Student: The target is the TnpV protein from Bacillota: MEGIAGIQYREMNGVQIPVLEGVMSEEKMLASLNRYGRIAAQEMKRTDQAQYEMMLLSGKLMERLMKIQTEAEEYHEKLAESLLKTWTREDRTDPYNTLEMTNLRIQADMEAQKQVMEEIIHPRIG

The starting antibody Fv, with heavy (HC) and light (LC) chains each numbered sequentially, is: VH: QVQLVQSGAEVKKPGASVKVSCKAFGYNFTVYAIHWVRQAPGQGLEWVGWIRPRSGKTNYAQKFQGRVTMTRDTSISTAYMELSRLRSDDTAVYYCARDHIGFDYFNIWGQGTMVTVSS VL: DIQMTQSPSSVSASVGDRVTIACRASESISNHLNWYQQRPGKAPQLLIYAANTLRSGVPSRFSGSGSGTDFTLTINSLQPEDFATYYCQQFYGDNVTFGGGTKLEIK

Predicted complex (target, then binder):
Amino acid sequence: MEGIAGIQYREMNGVQIPVLEGVMSEEKMLASLNRYGRIAAQEMKRTDQAQYEMMLLSGKLMERLMKIQTEAEEYHEKLAESLLKTWTREDRTDPYNTLEMTNLRIQADMEAQKQVMEEIIHPRIG
Amino acid sequence: QVQLVQSGAEVKKPGASVKVSCKAFGYNFTVYAIHWVRQAPGQGLEWVGWIRPRSGKTNYAQKFQGRVTMTRDTSISTAYMELSRLRSDDTAVYYCARDHIGFDYFNIWGQGTMVTVSS
Amino acid sequence: DIQMTQSPSSVSASVGDRVTIACRASESISNHLNWYQQRPGKAPQLLIYAANTLRSGVPSRFSGSGSGTDFTLTINSLQPEDFATYYCQQFYGDNVTFGGGTKLEIK
């Protein structure tokens, strides 16, 4: 049965689900997100798959993920940059020692991601 | 869970010293600065200083220079603030708080430690 | 030392009211201004950082504005849980200064 203009239907697990026209597919949405947008999507889907699918089909999911990913990425970059600068100075690291600088960058990025999960992702998804 | 847990209340006589502890849980203690903030009964917040646990570097408010010493023991994820030559106007709740490097705010606070200085 | 002047020192208001709290720095601190809420017997909690950025999980009825020396915290449609003391904090450079606080009481 065809719906009103702007509403399409597709089958999901034997049930017809309305899909608004112009709503991005899950595949295209995930391809357009940054690392934190994809992490947030994964966490939302794992936590409540039914709600995730409803938001995806309505187009509300992409809007929410864009806000989360922008905040998360900005938070990460600022924290990681500050950690790297502080550690390089306090450890008196030779900036030309490529191995040591790379290891500090990896550590700074790992810590920044932990904080983004705690301060940005988990509070928003819960 | 990320939290800061402080040592219990202290009662001291004028002229004595007090050492308050602040133990970190749920995060890498060496990554973030620990600040100390006090609040006299019915009064506002007053910053005492900070310590960076990775290096042990400290910075104290001018008012407390010469009377405060901040240290840490990274093996037990604990920061300390020691205040010497106590007087009655040092009576306050002393808080520790975690600094988010690069954002310049305190996102986690300890529960506070009441220090009472009375004769 | 950067001095922070906060006004008013207290305000009496009703649930549903709109309240505005001001904070002035003695010299420019750009946007390095934070707002904390403290309920009786509790440690302070961060509401707003970088002058106007709400911490995740803070209700949208709170908003911050300003830059340089003059800053404002606004609470729209007060709720019972909003009756507390509010502090501004500058954290520009290595030193920290708090404003004197604003106690928000039920009218």
């Amino acid at each position: 049965m065809e719906g009103i203009a702007g509403i399409q239907y597709r089958e999901m697990n034997g049930v017809q689900i309305p899909v608004l026209e112009g709503v991005m597919s899950e595949e295209k949405m995930l391809a357009s997100l940054n690392r934190y947008g994809r992490i947030a999507a994964q966490e939302m889907k794992r936590t409540d798959q039914a709600q995730y699918e409803m938001m995806l089909l309505s187009g509300k999911l992409m809007e929410r993920l864009m806000k989360i990913q922008t905040e998360a990425e900005e938070y990460h970059e600022k924290l990681a940059e500050s950690l790297l600068k502080t550690w390089t100075r306090e450890d008196r690291t030779d900036p030309y020692n490529t191995l040591e600088m790379t290891n500090l960058r990896i550590q700074a990025d790992m810590e920044a991601q932990k904080q983004v999960m705690e301060e940005i992702i988990h509070p928003r998804i819960g | 869970q990320v939290q800061l847990v402080q040592s219990g209340a202290e009662v001291k006589k004028p002229g004595a010293s007090v050492k308050v502890s602040c133990k970190a849980f749920g995060y890498n203690f060496t990554v973030y600065a620990i600040h100390w903030v006090r609040q006299a009964p019915g009064q506002g917040l007053e910053w005492v200083g900070w310590i960076r646990p990775r290096s042990g570097k400290t910075n104290y408010a001018q008012k407390f220079q010469g009377r405060v010493t901040m240290t840490r023991d990274t093996s037990i994820s604990t920061a300390y603030m020691e205040l010497s030559r106590l007087r009655s106007d040092d009576t306050a709740v002393y808080y520790c708080a975690r600094d988010h490097i690069g954002f310049d705010y305190f996102n986690i606070w300890g529960q506070g430690t009441m220090v009472t200085v009375s004769s | 030392d950067i001095q922070m002047t906060q006004s008013p020192s207290s305000v009496s208001a009703s649930v549903g009211d709109r309240v505005t709290i001001a904070c002035r720095a003695s010299e420019s601190i750009s946007n390095h201004l934070n707002w904390y809420q403290q309920r009786p017997g509790k440690a302070p909690q961060l509401l707003i950082y970088a002058a106007n950025t709400l911490r995740s999980g803070v209700p949208s009825r709170f908003s911050g504005s300003g830059s340089g020396t003059d800053f404002t915290l606004t609470i729209n449609s007060l709720q019972p849980e909003d009756f507390a003391t509010y502090y501004c904090q500058q954290f520009y450079g290595d030193n920290v200064t708090f404003g004197g606080g604003t106690k928000l009481e039920i009218k």

All structures and binding outcomes here are computed, not measured.

Is HC p.Tyr32Leu + HC p.Arg54Pro + LC p.Ser56Arg favourable for binding?

Tutor: It is predicted to be strongly unfavourable. In the starting design, HC Tyr32 hydrogen-bonds to target Glu111, HC Arg54 lies against target Trp87 and pairs with Asp91, and LC Ser56 hydrogen-bonds to target Arg124. The mutant cannot be placed reliably, so its contacts are unknown. The start remains the incumbent.

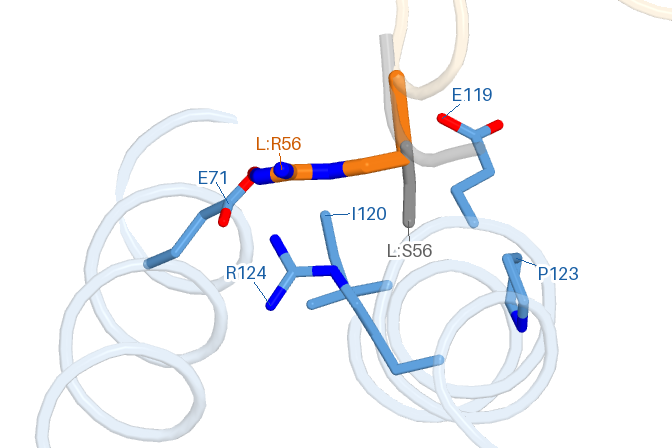
LC p.Ser56Arg near target Glu119 and Arg124, with the old side chain gray, the new orange and target residues blue. In every panel, a dashed line is a polar contact in that particular model; the text follows the consensus of the predictions, so the two can differ.

Student: Does HC p.Arg54Phe + HC p.Phe103Ile + HC p.Asn107Phe favour or disfavour binding?

Tutor: It heavily disfavours predicted binding, and no trustworthy complex emerges. Phenylalanine can reproduce neither HC Arg54's salt bridge nor HC Asn107's hydrogen bond to target Glu119. Isoleucine removes the HC Phe103 ring that rests against target Tyr75, Lys78 and Leu79.

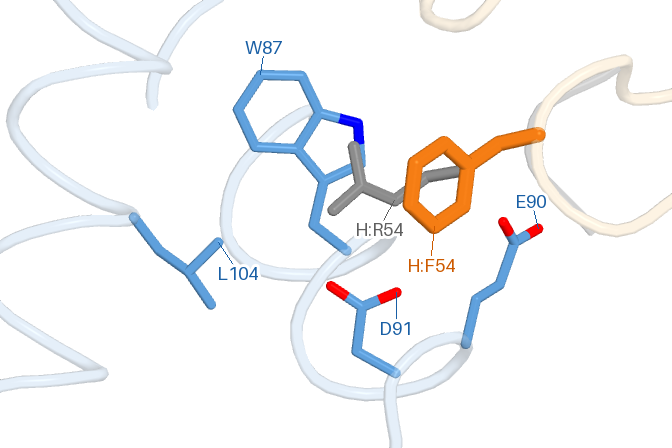
HC p.Arg54Phe overlaid on the incumbent's pose, near target Trp87 and Asp91.

Student: What is expected of HC p.Arg98Asn + HC p.His100Ser + HC p.Asn107Asp, relative to the incumbent?

Tutor: Binding is likely much impaired. These CDR-H3 residues originally hydrogen-bond to target Gln115, Tyr75 and Glu119, respectively. Shorter side chains may fall out of reach, and aspartate may repel the glutamate, but there is no dependable structure to confirm either.

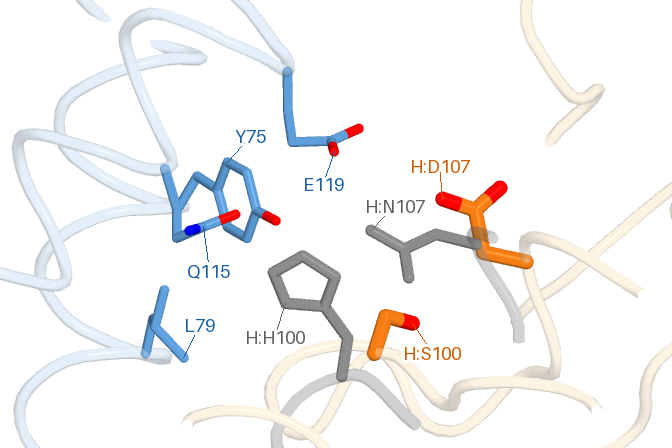
HC p.His100Ser + HC p.Asn107Asp near target Tyr75, Gln115 and Glu119.

Student: Which way does affinity move with HC p.Arg54His + HC p.Gly102Tyr + HC p.Phe103Gln + LC p.Ser56Gly?

Tutor: Sharply downward in the prediction, with the binding geometry unresolved. HC Gly102's backbone hydrogen-bonds to target Lys78, where tyrosine may be too bulky. The mutant also gives up the arginine, aromatic ring and hydroxyl that contact the target, so no single swap takes the blame.

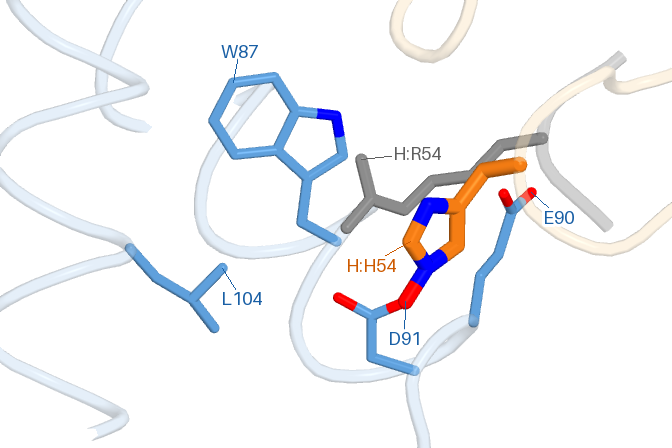
HC p.Arg54His near target Trp87, Glu90 and Asp91.

Student: Is HC p.Arg52His + HC p.Arg54Tyr + HC p.Phe103Leu favourable or unfavourable?

Tutor: Very unfavourable, as computed. The CDR-H2 arginines form salt bridges with target Glu90 and Asp91. Losing those plausibly outweighs any relief of repulsion between HC Arg52 and target Arg89, and leucine may pack less well at HC 103. The mutant's placement is too uncertain to tell.

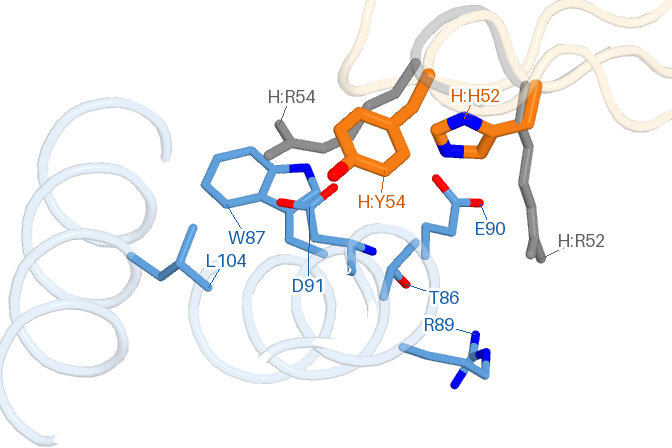
HC p.Arg52His + HC p.Arg54Tyr overlaid on the incumbent's pose, near target Arg89, Glu90 and Asp91.

Student: Does HC p.Ser55Asn + HC p.His100Tyr + HC p.Gly102Asp favour binding?

Tutor: It strongly disfavours modelled binding, leaving no credible arrangement. The swaps may disturb the hydrogen bonds from HC Ser55 to target Glu90, HC His100 to target Tyr75, and HC Gly102 to target Lys78.

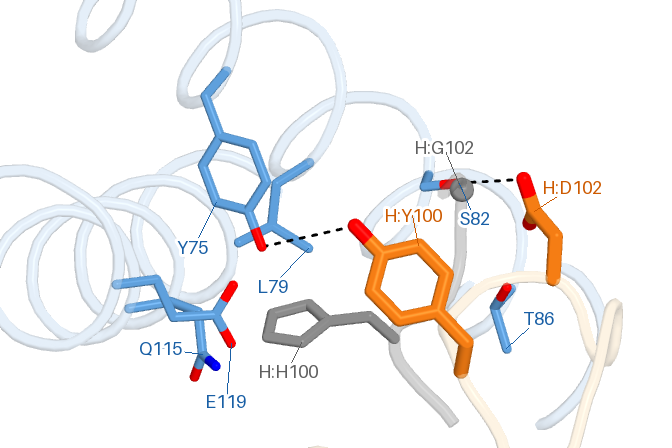
HC p.His100Tyr + HC p.Gly102Asp near target Tyr75, Leu79 and Ser82.

Student: How should HC p.Lys57Asn + HC p.His100Asn + HC p.Phe103Tyr compare with the incumbent?

Tutor: Predicted binding is greatly improved, making this the new incumbent. HC Asn57 hydrogen-bonds to target Glu90, whereas lysine had no lasting contact. HC Asn100 keeps the bond to target Tyr75 but loses histidine's packing, and HC Tyr103 still leans on target Tyr75 and Lys78, though not Leu79. HC Tyr32 loosens from target Gln115. The added hydrogen bond may help, but the contacts do not fully explain so large a gain.

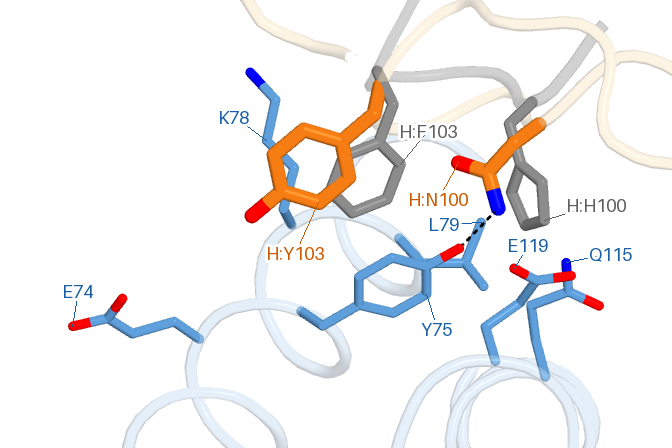
HC p.His100Asn + HC p.Phe103Tyr near target Tyr75, Lys78 and Leu79.

Student: Where does affinity go with HC p.Tyr32Asn + HC p.Arg98Tyr + HC p.Gly102Tyr?

Tutor: Steeply downward, by prediction, with no reliable complex. HC Tyr32 and Gly102 only graze the target in the incumbent, but HC Arg98 hydrogen-bonds to target Gln115 and pairs with Glu118. Lost charge there, or crowding at HC 102, could be responsible.

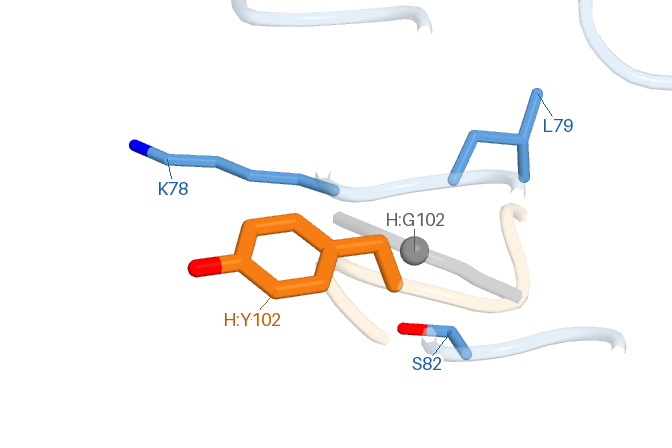
HC p.Gly102Tyr near target Lys78, Leu79 and Ser82.

Student: Would HC p.Arg54Trp + LC p.Ser56Phe be favourable?

Tutor: It is computed to be highly unfavourable. HC Trp54 contacts target Glu90 and Arg92, abandoning Trp87 and the Asp91 salt bridge. LC Phe56 rests on target Pro123 and Arg124 but loses serine's hydrogen bonds to target Arg124 and the Glu119 backbone. HC Arg98 also releases target Glu118, and HC Ile101 leaves target Leu83. Aromatic bulk seems a poor substitute for these polar contacts.

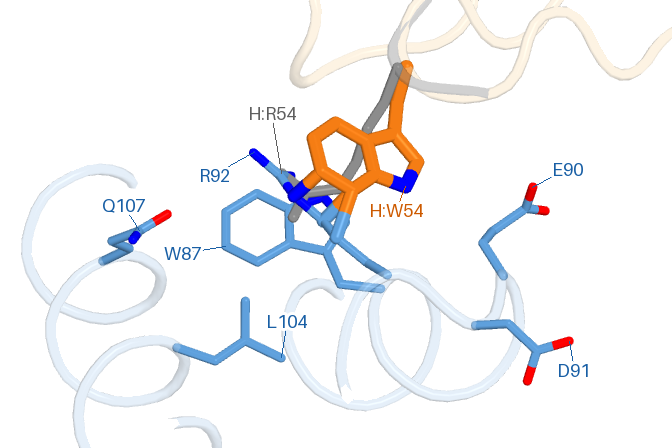
HC p.Arg54Trp near target Trp87, Glu90, Asp91 and Arg92.

Student: Does HC p.Asn28Thr + HC p.Val31Ile + HC p.Tyr32Phe + HC p.Gly102Ala favour or disfavour binding?

Tutor: It favours predicted binding and becomes the incumbent. In CDR-H1, Thr28 turns a glancing contact into hydrogen bonds with target Glu111 and Gln115. HC Ile31 packs against that pair, where valine met target Leu83, Trp87 and Glu111. HC Phe32 settles onto target Leu79 and Gln115, and HC Ala102 onto target Tyr75, Lys78 and Leu79; their predecessors only brushed the surface.

Elsewhere, target Glu90 trades HC Arg52 and Asn57 for HC Arg54, HC Arg98 switches from target Gln115 to Glu119, and HC Ile101 gains a backbone hydrogen bond to target Ser82. A snugger fit probably helps, though the credit belongs to the set.

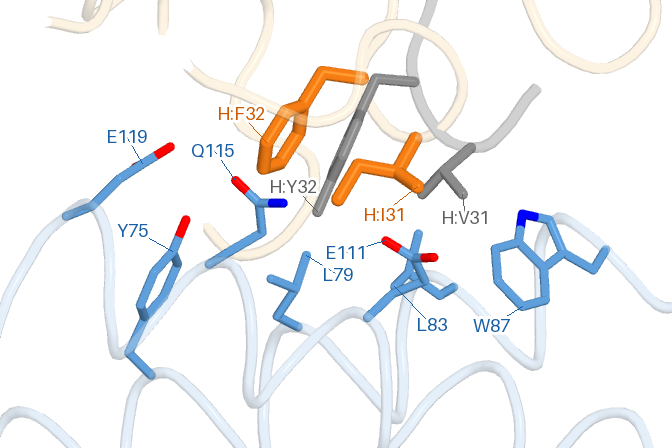
HC p.Val31Ile + HC p.Tyr32Phe near target Leu79, Glu111 and Gln115.

Student: What is the expected outcome of HC p.Ile101Pro + HC p.Phe106Leu?

Tutor: Binding is expected to improve, and both swaps carry forward. HC Pro101 keeps the packing and backbone hydrogen bond with target Ser82 while exchanging Leu83 for Leu79. Target Glu90 returns from HC Arg54 to HC Arg52 and Asn57. Proline may stiffen the loop usefully. HC 106 has no steady contact before or after, but could act indirectly.

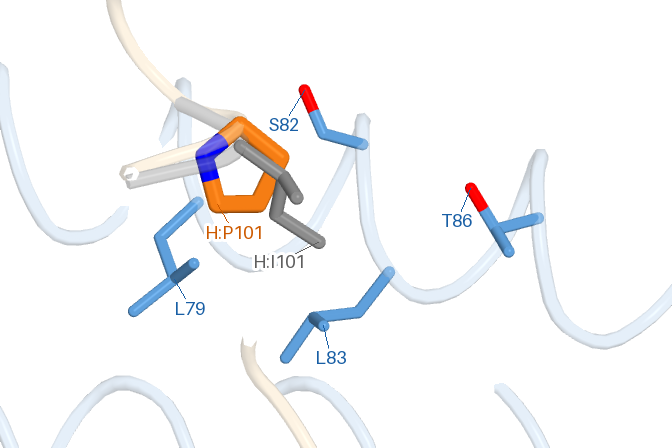
HC p.Ile101Pro near target Leu79, Ser82 and Leu83.

Student: Which direction does affinity take with HC p.Tyr105Lys + LC p.Arg55Gln?

Tutor: Predicted affinity stays about level, so the incumbent stands. In the starting design, HC Tyr105 bonds to target Tyr75 and LC Arg55 to target Glu119, but neither position holds the target in the incumbent or this mutant. HC Arg54 gains a salt bridge to target Glu90 without evident benefit.

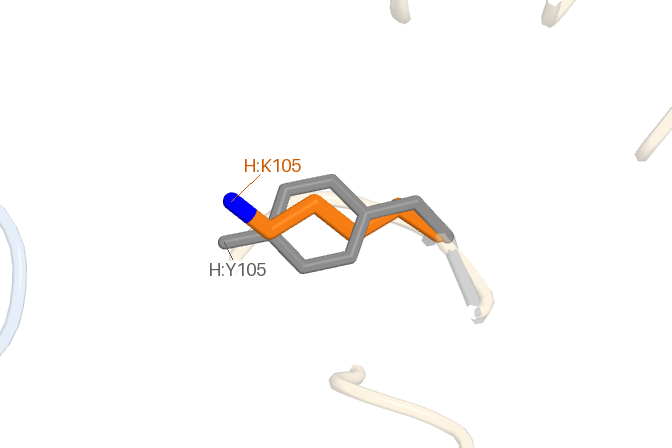
HC p.Tyr105Lys, with no target residue close enough to draw.

Student: Is HC p.Asn100Val + HC p.Ala102Arg + HC p.Tyr103Phe + LC p.Ser56Arg favourable?

Tutor: Markedly unfavourable, as modelled. All the swapped HC positions lose target Tyr75. HC Arg102 instead contacts target Ser82 and pairs with Glu81, but approaches positive Lys85. LC Arg56, replacing a scarcely engaged serine, likewise pairs with target Glu71 while sitting against positive Arg124. HC Arg52 and Asn57 release target Glu90, and HC Pro101 loses its backbone bond. The new salt bridges apparently cannot repay these costs.

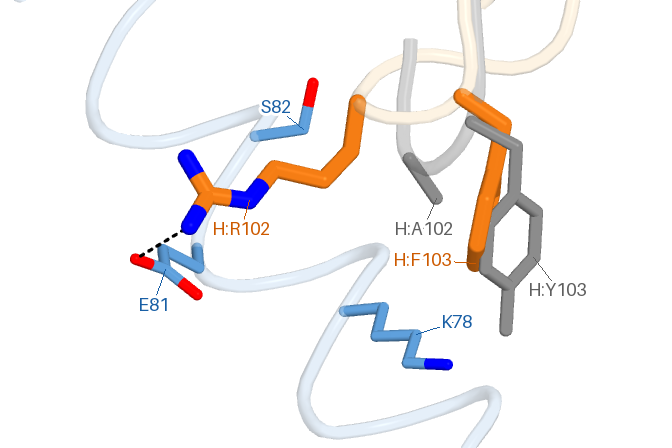
HC p.Ala102Arg + HC p.Tyr103Phe near target Lys78, Glu81 and Ser82, with the incumbent overlaid on the mutant's pose.

Student: Does LC p.Ser30Gly + LC p.Asn52Ser favour or disfavour binding?

Tutor: It is predicted to do neither, and the incumbent stays. These CDR-L1 and CDR-L2 positions make no persistent target contact with either the old or the new residues.

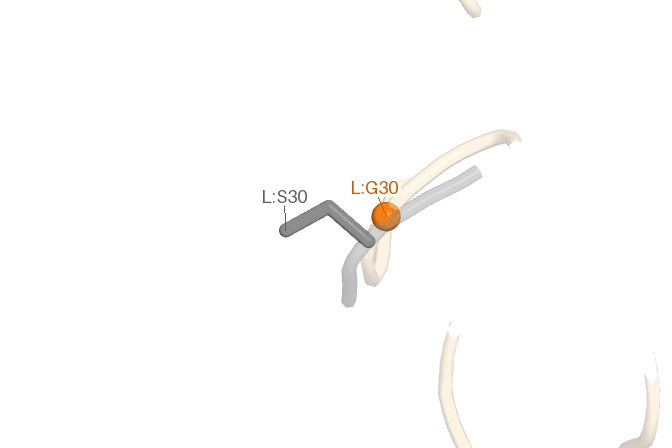
LC p.Ser30Gly, with no target residue within drawing range.

Student: How is HC p.Ile31Leu + HC p.Arg52Asn + HC p.Tyr103Arg expected to fare?

Tutor: Predicted binding is severely impaired. HC Leu31 loses target Trp87. HC Asn52 replaces the salt bridge to target Glu90 with a hydrogen bond and leaves Thr86; that glutamate also exchanges HC Asn57 for HC Arg54. HC Arg103 drops tyrosine's packing on target Tyr75 and Lys78, and HC Asn100 loses target Tyr75 too, suggesting that the ring supports its neighbours.

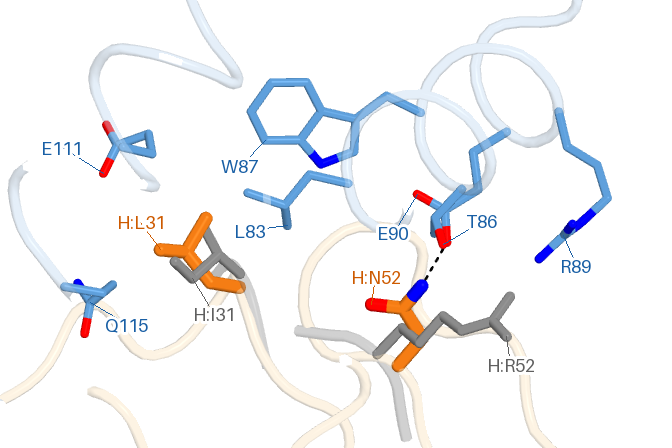
HC p.Ile31Leu + HC p.Arg52Asn near target Trp87, Glu90 and Glu111.

Student: Which design is best overall?

Tutor: The incumbent completed by HC p.Ile101Pro + HC p.Phe106Leu. It has a confidently modelled interface and is predicted to bind far better than the start: VH: QVQLVQSGAEVKKPGASVKVSCKAFGYTFTIFAIHWVRQAPGQGLEWVGWIRPRSGNTNYAQKFQGRVTMTRDTSISTAYMELSRLRSDDTAVYYCARDNPAYDYLNIWGQGTMVTVSS VL: DIQMTQSPSSVSASVGDRVTIACRASESISNHLNWYQQRPGKAPQLLIYAANTLRSGVPSRFSGSGSGTDFTLTINSLQPEDFATYYCQQFYGDNVTFGGGTKLEIK

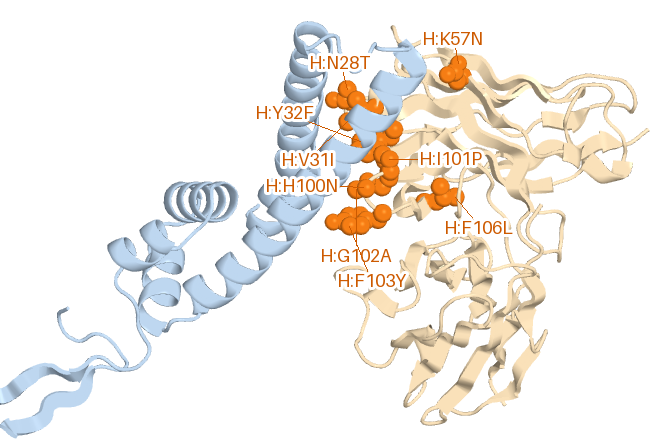
The final complex, with the target pale blue, the binder pale orange and side chains that differ from the start as orange spheres.

Student: What does this target want from a binder?

Tutor: The predictions favour a heavy chain fitted closely to the target's helices. In CDR-H3, that means polar Asn100 bonding to target Tyr75, compact HC Pro101 and Ala102 against target Leu79 and its neighbours, and aromatic HC Tyr103 over target Tyr75 and Lys78. In CDR-H1, they favour Thr28 bonding to target Glu111, Lys114 and Gln115, with hydrophobic HC Ile31 and Phe32 covering target Leu79, Leu83 and Trp87.

Acidic target residues suit positive or polar partners: HC Arg52, Ser55 and Asn57 for target Glu90, HC Arg54 for target Asp91, and HC Arg98 for target Glu119.

The predictions argue against removing those arginines, putting bulk or charge at HC 102, losing the ring at HC 103, or enlarging LC Ser56. Every mutant combines swaps, so each single-position preference remains an inference.